# Reading a nanobody interface on a YdeI/OmpD-associated protein

The nanobody covers a surface of helices and adjoining loops near the C-terminus of a bacterial bacteriocin-protection protein of the YdeI/OmpD-associated family. All structures and binding effects here are computed, not measured, and may be mistaken.

Target: MSQRNTRLPEPSRAQAPRERALVEAPGDTSAEGSRLSSETRSFETPLQLEAWLASHHATKQELWVRMFKKESGMPTVTWSDCVVAAIAWGWIDGQRKSLDDVSFLQRLTPRRAKSNWSKKNCEHAERLIAEGRMQPSGLAHVEAARQDGRWERAYAGSSEMVIPDDFLEALQKDPAASAFFATLDRRNLFAIYLRLQTAKRPETRQKRITTLIAELAGGKAIH

Starting nanobody: QVQLQESGGGLVQPGGSLTLSCAASGYTNNTIHIGWFRQAPGKENEGVAAIIFTEDSTTYADSVKGRFTISRDNAKDTVYLRMNSLKPEDTAIYYCASLTRDYEKKQGRFYWGQGTQVTVSS

Co-folded model of the target and the binder:
């Protein structure tokens, strides 16, 4: 299996100079880690975290991200930044613990081959794919989850995937689109939902509705 | 809300017939369509047949046209899938799903059943 991601490491790596400075906390021998048994890093920006993952996602088994509390005034990645960056590289957020008065730790690890997917993490992954930010290692986990039913089960029993009225009204005016839409699987329905949710301007939204209806009337699945 | 319960699955020989039922309960008068989906081992989920209530029409996947018939019992809020001339490739878990409009929230919502197994053994 070819696993070359040459376009990804170079830009992210150039954007991560602060990683070295934060590893040098007193008593921190992070290569050996006598005080901490595993690697601990802090990041000011999501790009710095993504650069670390680009360089280490295939070889490291854990990262503790030190995040500063808002009251400290220190720049820091957020929990949401960690979740999104992890998903992009085939990792997952885990345990969180206190470190000191001004900070706490968020654990990130490689996603296990059969780990469950939450609906929220599926939505993050779909957005990453749509934006062109998903990496091959992350996509492999998404594809595995789609193939063995974990993806669909993350949405099963939930009514949170909704179709907006403006789309439904347009759909009802086109019988061919209505007929094809009625046979779409859950994965294709989610793709439609996502395209509509990311269209904030009215003109963009109306154009996407018109395009989607035309594709459905022609029998074209979104995936 | 709407709850869907499938029944009628089972083991059948090639060339045989089965009828699946999807019983809908709850508030169903705003339903736009009800359909059947299936997922075979190692395959993608696919739509099989649907009744579109707003059009009073039916639609079928090409793979089942002429063999499957979808119908409903208006008095009982039940949708049926009659499956004739069954083939081993029809082996799958069959799911019922509905799209029902919520006028208060200005959106449509999907409701899914748990599925029923159909096995066509050679």
């Amino acid at each position: 299996m070819s696993q070359r991601n040459t376009r990804l490491p170079e830009p992210s790596r150039a954007q991560a100079p602060r990683e070295r400075a934060l590893v040098e906390a007193p008593g921190d021998t992070s290569a050996e880690g006598s005080r901490l048994s595993s690697e601990t890093r802090s990041f000011e920006t999501p790009l710095q975290l993504e650069a670390w993952l680009a360089s280490h996602h295939a070889t490291k088994q854990e990262l503790w991200v030190r995040m500063f509390k808002k009251e400290s005034g220190m720049p820091t990645v957020t929990w949401s930044d960690c979740v999104v960056a992890a998903i992009a590289w085939g990792w997952i957020d885990g345990q969180r613990k206190s470190l000191d008065d001004v900070s706490f730790l968020q654990r990130l690890t490689p996603r296990r081959a059969k780990s469950n997917w939450s609906k929220k993490n599926c939505e993050h992954a779909e957005r990453l794919i749509a934006e062109g930010r998903m990496q091959p290692s992350g996509l492999a986990h998404v594809e595995a989850a789609r193939q063995d039913g974990r993806w669909e089960r993350a949405y099963a029993g939930s009514s949170e995937m909704v179709i907006p009225d403006d789309f439904l009204e347009a759909l009802q005016k086109d019988p061919a689109a209505s007929a094809f839409f009625a046979t779409l699987d859950r994965r294709n329905l989610f793709a439609i939902y996502l395209r509509l949710q990311t269209a904030k301007r009215p003109e963009t939204r109306q154009k996407r509705i018109t395009t989607l209806i035309a594709e459905l009337a022609g029998g074209k699945a979104i995936h | 809300q709407v709850q869907l319960q499938e029944s009628g699955g089972g083991l059948v020989q090639p060339g045989g017939s089965l009828t699946l039922s999807c019983a809908a309960s709850g508030y169903t008068n705003n339903t736009i369509h009800i359909g059947w989906f299936r997922q075979a081992p190692g395959k993608e989920n696919e739509g099989v047949a649907a009744i579109i209530f707003t059009e009073d029409s039916t639609t079928y996947a090409d793979s089942v046209k002429g063999r499957f018939t979808i119908s409903r019992d208006n008095a009982k809020d039940t949708v049926y899938l009659r499956m004739n001339s069954l083939k081993p490739e029809d082996t799958a878990i069959y799911y019922c799903a509905s799209l029902t409009r919520d006028y208060e929230k200005k959106q449509g919502r999907f409701y899914w059943g748990q599925g029923t197994q159909v096995t066509v053994s050679s």

Numbering runs sequentially along each chain, not by an antibody scheme. Residues named here belong to the nanobody up to 122 and to the target from 159 onward. Each candidate modifies the best design so far, initially the starting nanobody.

## CDR3 along the target's loop and acidic helix

What does R101G+Y111R do in CDR3?

Result: Predicted affinity falls sharply. Arg101 originally forms salt bridges with target Asp165 and Glu169 and a hydrogen bond to Gln172, while Tyr111 has no lasting contact. The candidate cannot be placed reliably. Losing the charge pairing is a plausible cause, though neither swap is isolated.

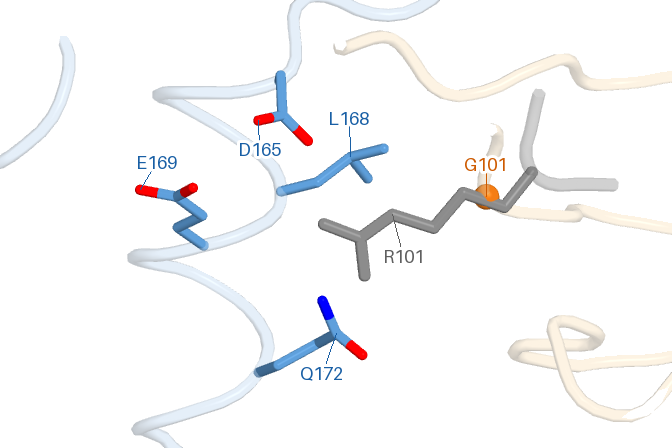
R101G beside target Asp165, Glu169 and Gln172, with the old side chain gray, the new residue orange and the target's residues blue. Throughout, dashed lines are the polar contacts of just the one model drawn; the text goes by what most predictions agree on, which may be fewer bonds.

How does Q107M+F110Y compare?

Result: Predicted affinity is essentially unchanged, and neither swap is kept. Met107 still touches target Val162 but loses the backbone hydrogen bond to Asp165. Tyr110 trades contact with Phe181 for packing and a backbone hydrogen bond with Met161, while framework Asn45 leaves Asp185. Gains and losses may cancel.

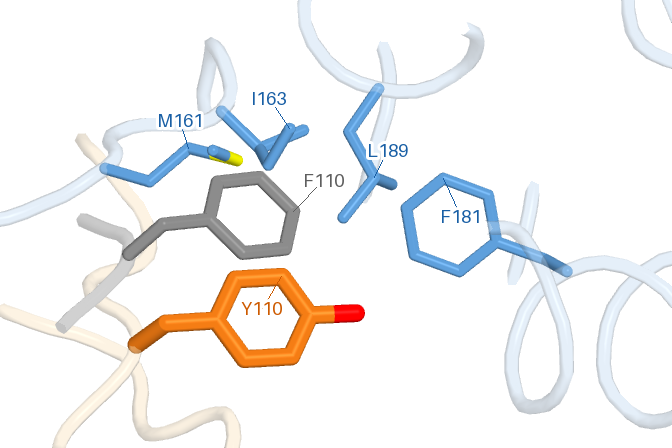
F110Y among target Met161, Ile163, Phe181 and Leu189.

## The nonpolar patch around target Phe181 and Ala182

What follows from A50W in CDR2?

Result: The calculation disfavors it. Ala50 rests against target Ala182, and tryptophan leaves the binding arrangement uncertain. Its large ring probably overfills a space suited to a methyl group.

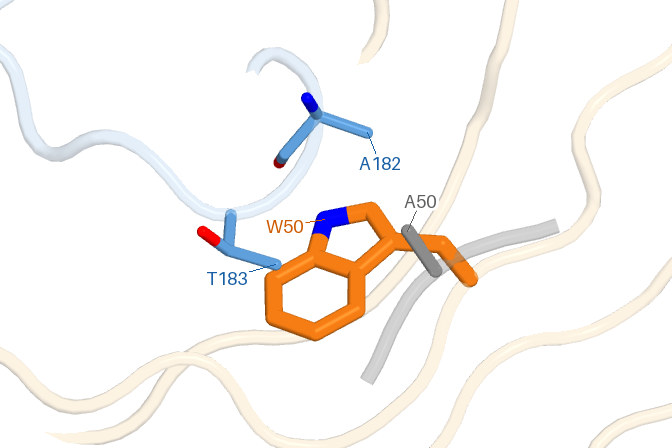
A50W beside target Ala182 and Thr183.

How does L99F in CDR3 fare?

Result: Predicted affinity falls. Leu99 only grazes target Leu168 and Phe181. Phenylalanine offers more nonpolar surface, but no dependable complex emerges, so contacts cannot explain the loss.

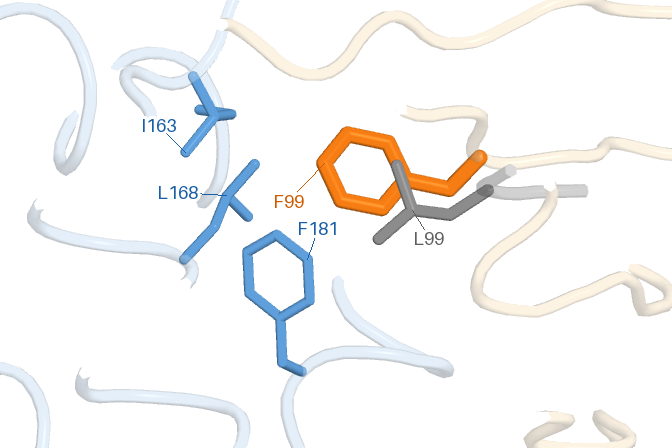
L99F near target Ile163, Leu168 and Phe181.

What happens with L99F+Q107G?

Result: Predicted affinity rises, and both swaps carry forward. Phe99 nestles against target Ile163, Leu168 and Phe181. Gly107 keeps the backbone bond to Asp165, and nanobody Lys105 takes over contact with Val162. Meanwhile, Ile32 leaves Leu168, and Arg101 loses Glu169 and Gln172. Since L99F alone is disfavored, Q107G makes the difference here, perhaps by letting CDR3 settle differently.

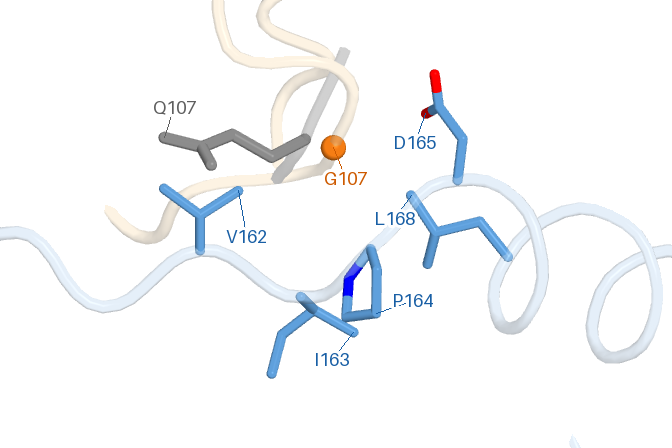
Q107G beside target Val162, Pro164 and Asp165.

What is the effect of G35A in CDR1?

Result: The calculation favors it, and Ala35 joins the best design so far. Glycine makes no persistent contact, whereas alanine brushes target Ala182, and nanobody Phe110 gains packing against Ile163. The added methyl may fill a small gap or steady the backbone.

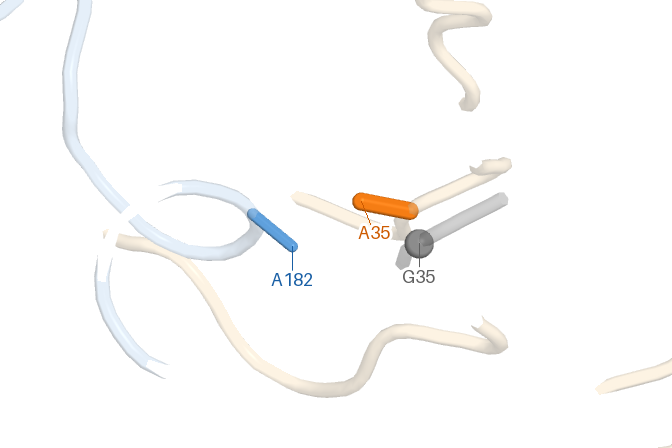
G35A near target Ala182.

## The CDR3 loop and its CDR2 neighbor

Where does F99L+R101Y leave the design?

Result: Predicted affinity stays about level, and the pair is not kept. Leu99 touches the nonpolar patch more lightly than Phe99. Tyr101 replaces the salt bridge to target Asp165 with a hydrogen bond and lies against Asp165 and Leu168, while Lys106 and Gly107 lose their backbone bonds to Asp165. Tyrosine's packing may offset these losses.

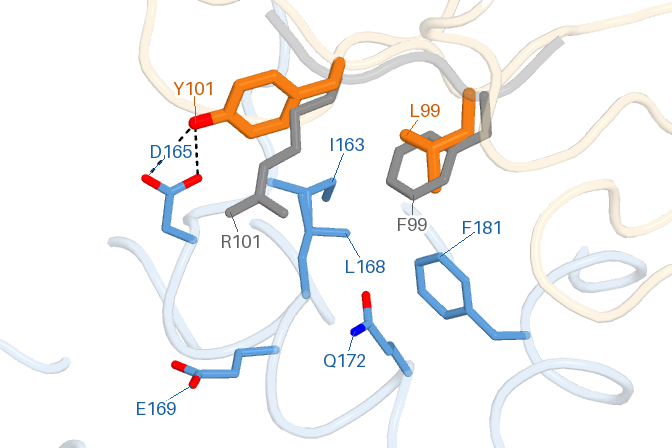
F99L+R101Y among target Ile163, Asp165, Leu168 and Phe181.

How does the interface respond to K106N+G108L?

Result: The pair is strongly disfavored by the calculation. Lys106 and Gly108 bond backbone to backbone with target Asp165 and Ile163, respectively, and the candidate has no trustworthy placement. Such pairing may leave little room for leucine at 108, although K106N could contribute.

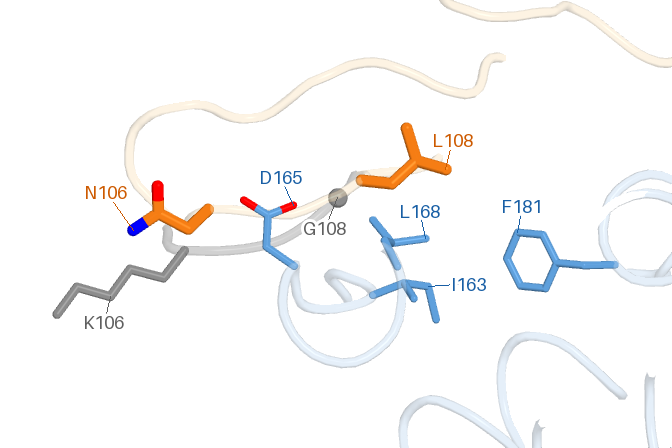
K106N+G108L beside target Ile163, Asp165 and Leu168.

What does I52K+F99L do across CDR2 and CDR3?

Result: Predicted affinity drops steeply. Beforehand, Ile52 covers target Ala179 and Ala182, and Phe99 meets Ile163, Leu168 and Phe181. The new contacts are uncertain. Because F99L is tolerated alongside R101Y, the likelier culprit is lysine's charge against two nonpolar alanines.

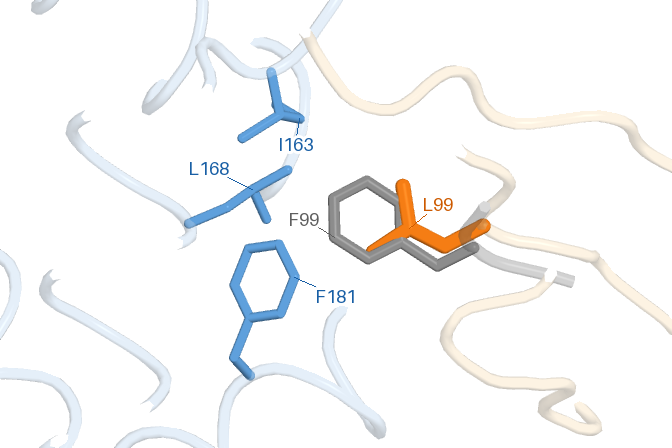
F99L near target Ile163, Leu168 and Phe181.

What comes of R109N in CDR3?

Result: A large fall in predicted affinity follows. Arg109 lies against target Val162, whereas Asn109 only skims Met161 and Val162. Arginine's long hydrocarbon stem may supply packing that asparagine cannot, but this small contact change hardly explains the size of the loss.

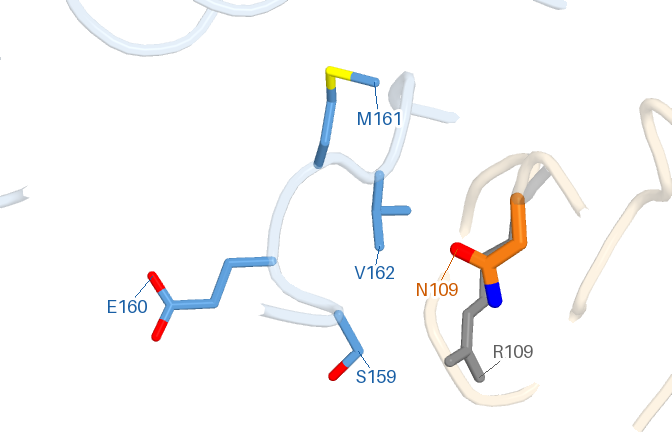
R109N beside target Glu160, Met161 and Val162.

How is G107L judged?

Result: It is disfavored by the calculation. Leu107 takes over target Val162 from nanobody Lys105 and loses the backbone bond to Asp165. New contacts from Arg101 to Gln172 and Lys106 to Asp165 do not compensate. Glycine's conformational freedom may suit this stretch better than added bulk.

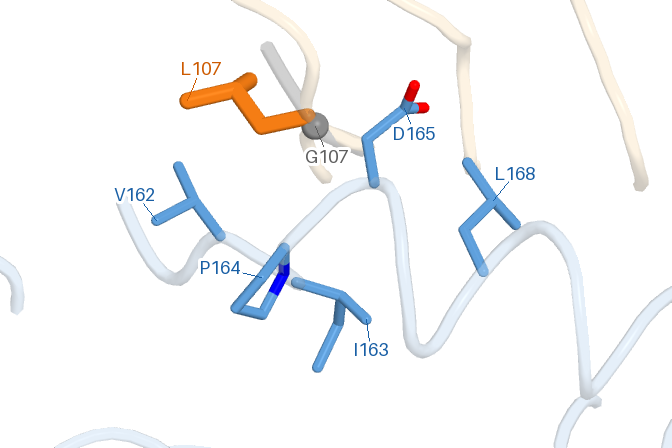
G107L beside target Val162, Pro164 and Asp165.

What happens with I52M+G108D?

Result: Predicted affinity falls markedly. Ile52 ordinarily meets target Ala179 and Ala182, and Gly108 pairs with the backbone of Ile163, but this candidate yields no reliable complex. As with leucine, a side chain at 108 may obstruct that pairing, although methionine's share is unknown.

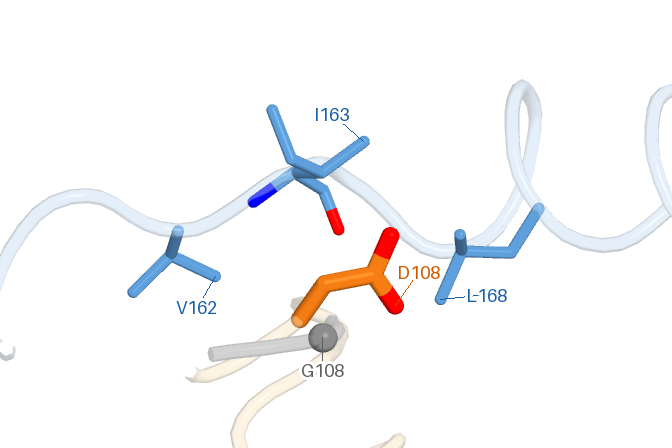
G108D, overlaid on the earlier design's pose, near target Val162, Ile163 and Leu168.

## Contacts along the target helices

How does E55L+F99L fare?

Result: The calculation favors the pair, and both swaps are kept. In CDR2, Leu55 meets target Pro175 as glutamate does, and its nonpolar side chain plausibly suits the proline ring better. Leu99 contacts Leu168 and Phe181 more lightly than Phe99, while Ile32 regains Leu168 and Ile52 adds Ser178. Neither swap can be credited alone.

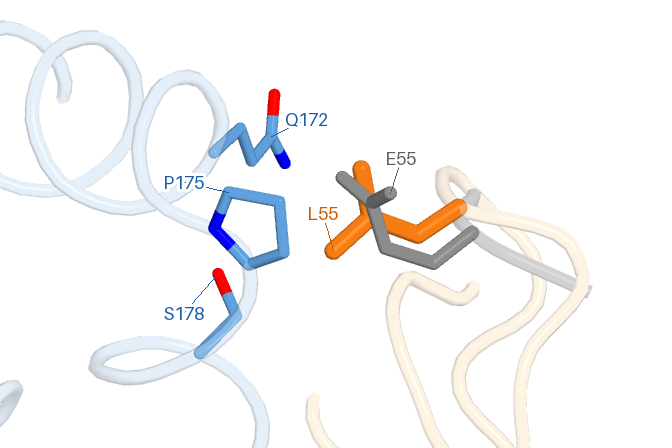
E55L near target Gln172, Pro175 and Ser178.

What is the effect of H33R+L55F?

Result: Predicted affinity falls a long way. In CDR1, His33 touches target Phe181 and Ala182; arginine keeps Ala182 and hydrogen-bonds to its backbone but loses Phe181. Phe55 leaves Pro175 for Gln172 and Ser178. Either loss of nonpolar contact could be responsible.

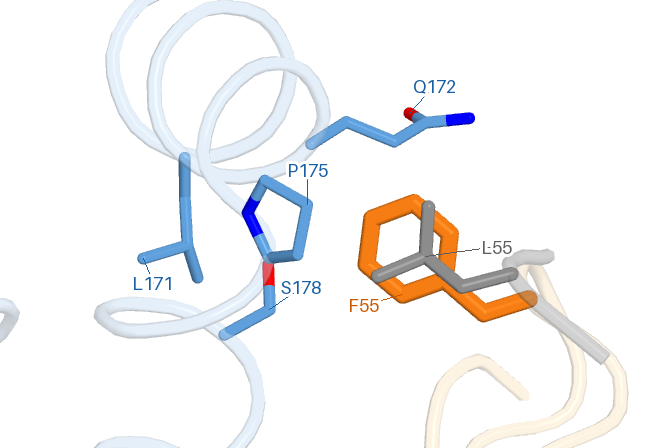
L55F near target Gln172, Pro175 and Ser178.

What does R101S do in CDR3?

Result: The swap is disfavored by the calculation. Serine makes no stable target contact, so the salt bridge to Asp165 disappears, as does Lys106's backbone bond to that residue. Given tyrosine's tolerance alongside F99L, reaching Asp165 may matter more than positive charge itself.

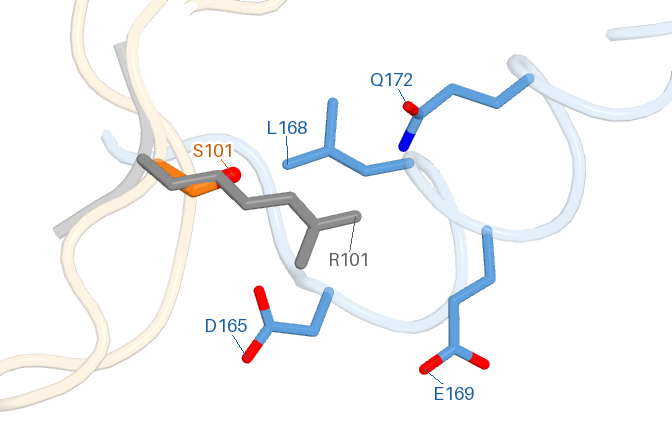
R101S beside target Asp165, Leu168 and Glu169.

## The interface as a whole

The best design overall carries G35A+E55L+Q107G, with position 99 back to leucine. The calculation strongly favors it over the start and models its interface confidently.

Final nanobody: QVQLQESGGGLVQPGGSLTLSCAASGYTNNTIHIAWFRQAPGKENEGVAAIIFTLDSTTYADSVKGRFTISRDNAKDTVYLRMNSLKPEDTAIYYCASLTRDYEKKGGRFYWGQGTQVTVSS

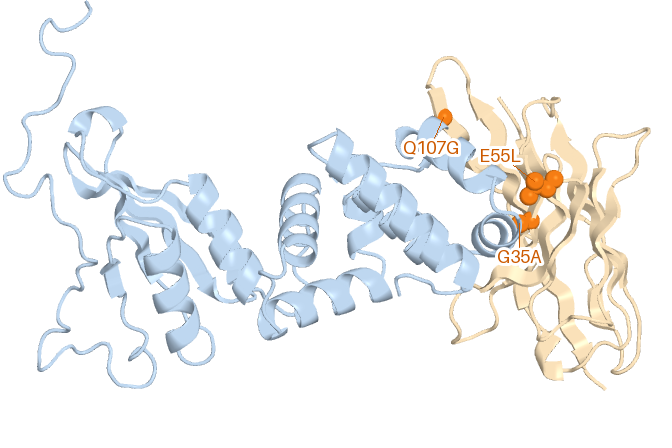
The final complex, with the target pale blue, the nanobody pale orange and side chains that differ from the start as orange spheres.

The predictions favor a CDR3 whose backbone at 106–108 hydrogen-bonds to target Ile163 and Asp165, with glycine at 107 and 108. Around it, they favor a long side chain at 101 that bonds to Asp165, Arg109 against Val162, and an aromatic ring at 110 against Ile163 and Leu189. Leucine suffices at 99, where phenylalanine's effect depends on context.

Along the helices, the favored design places alanines at 35 and 50 beside target Ala182, His33 against Phe181, Ile52 over Ala179 and Ala182, and Leu55 against Pro175. The predictions argue against tryptophan at 50, leucine at 107 and short side chains at 101 or 109. From paired swaps only, they also caution against any side chain at 108, lysine at 52, and arginine at 33 together with phenylalanine at 55.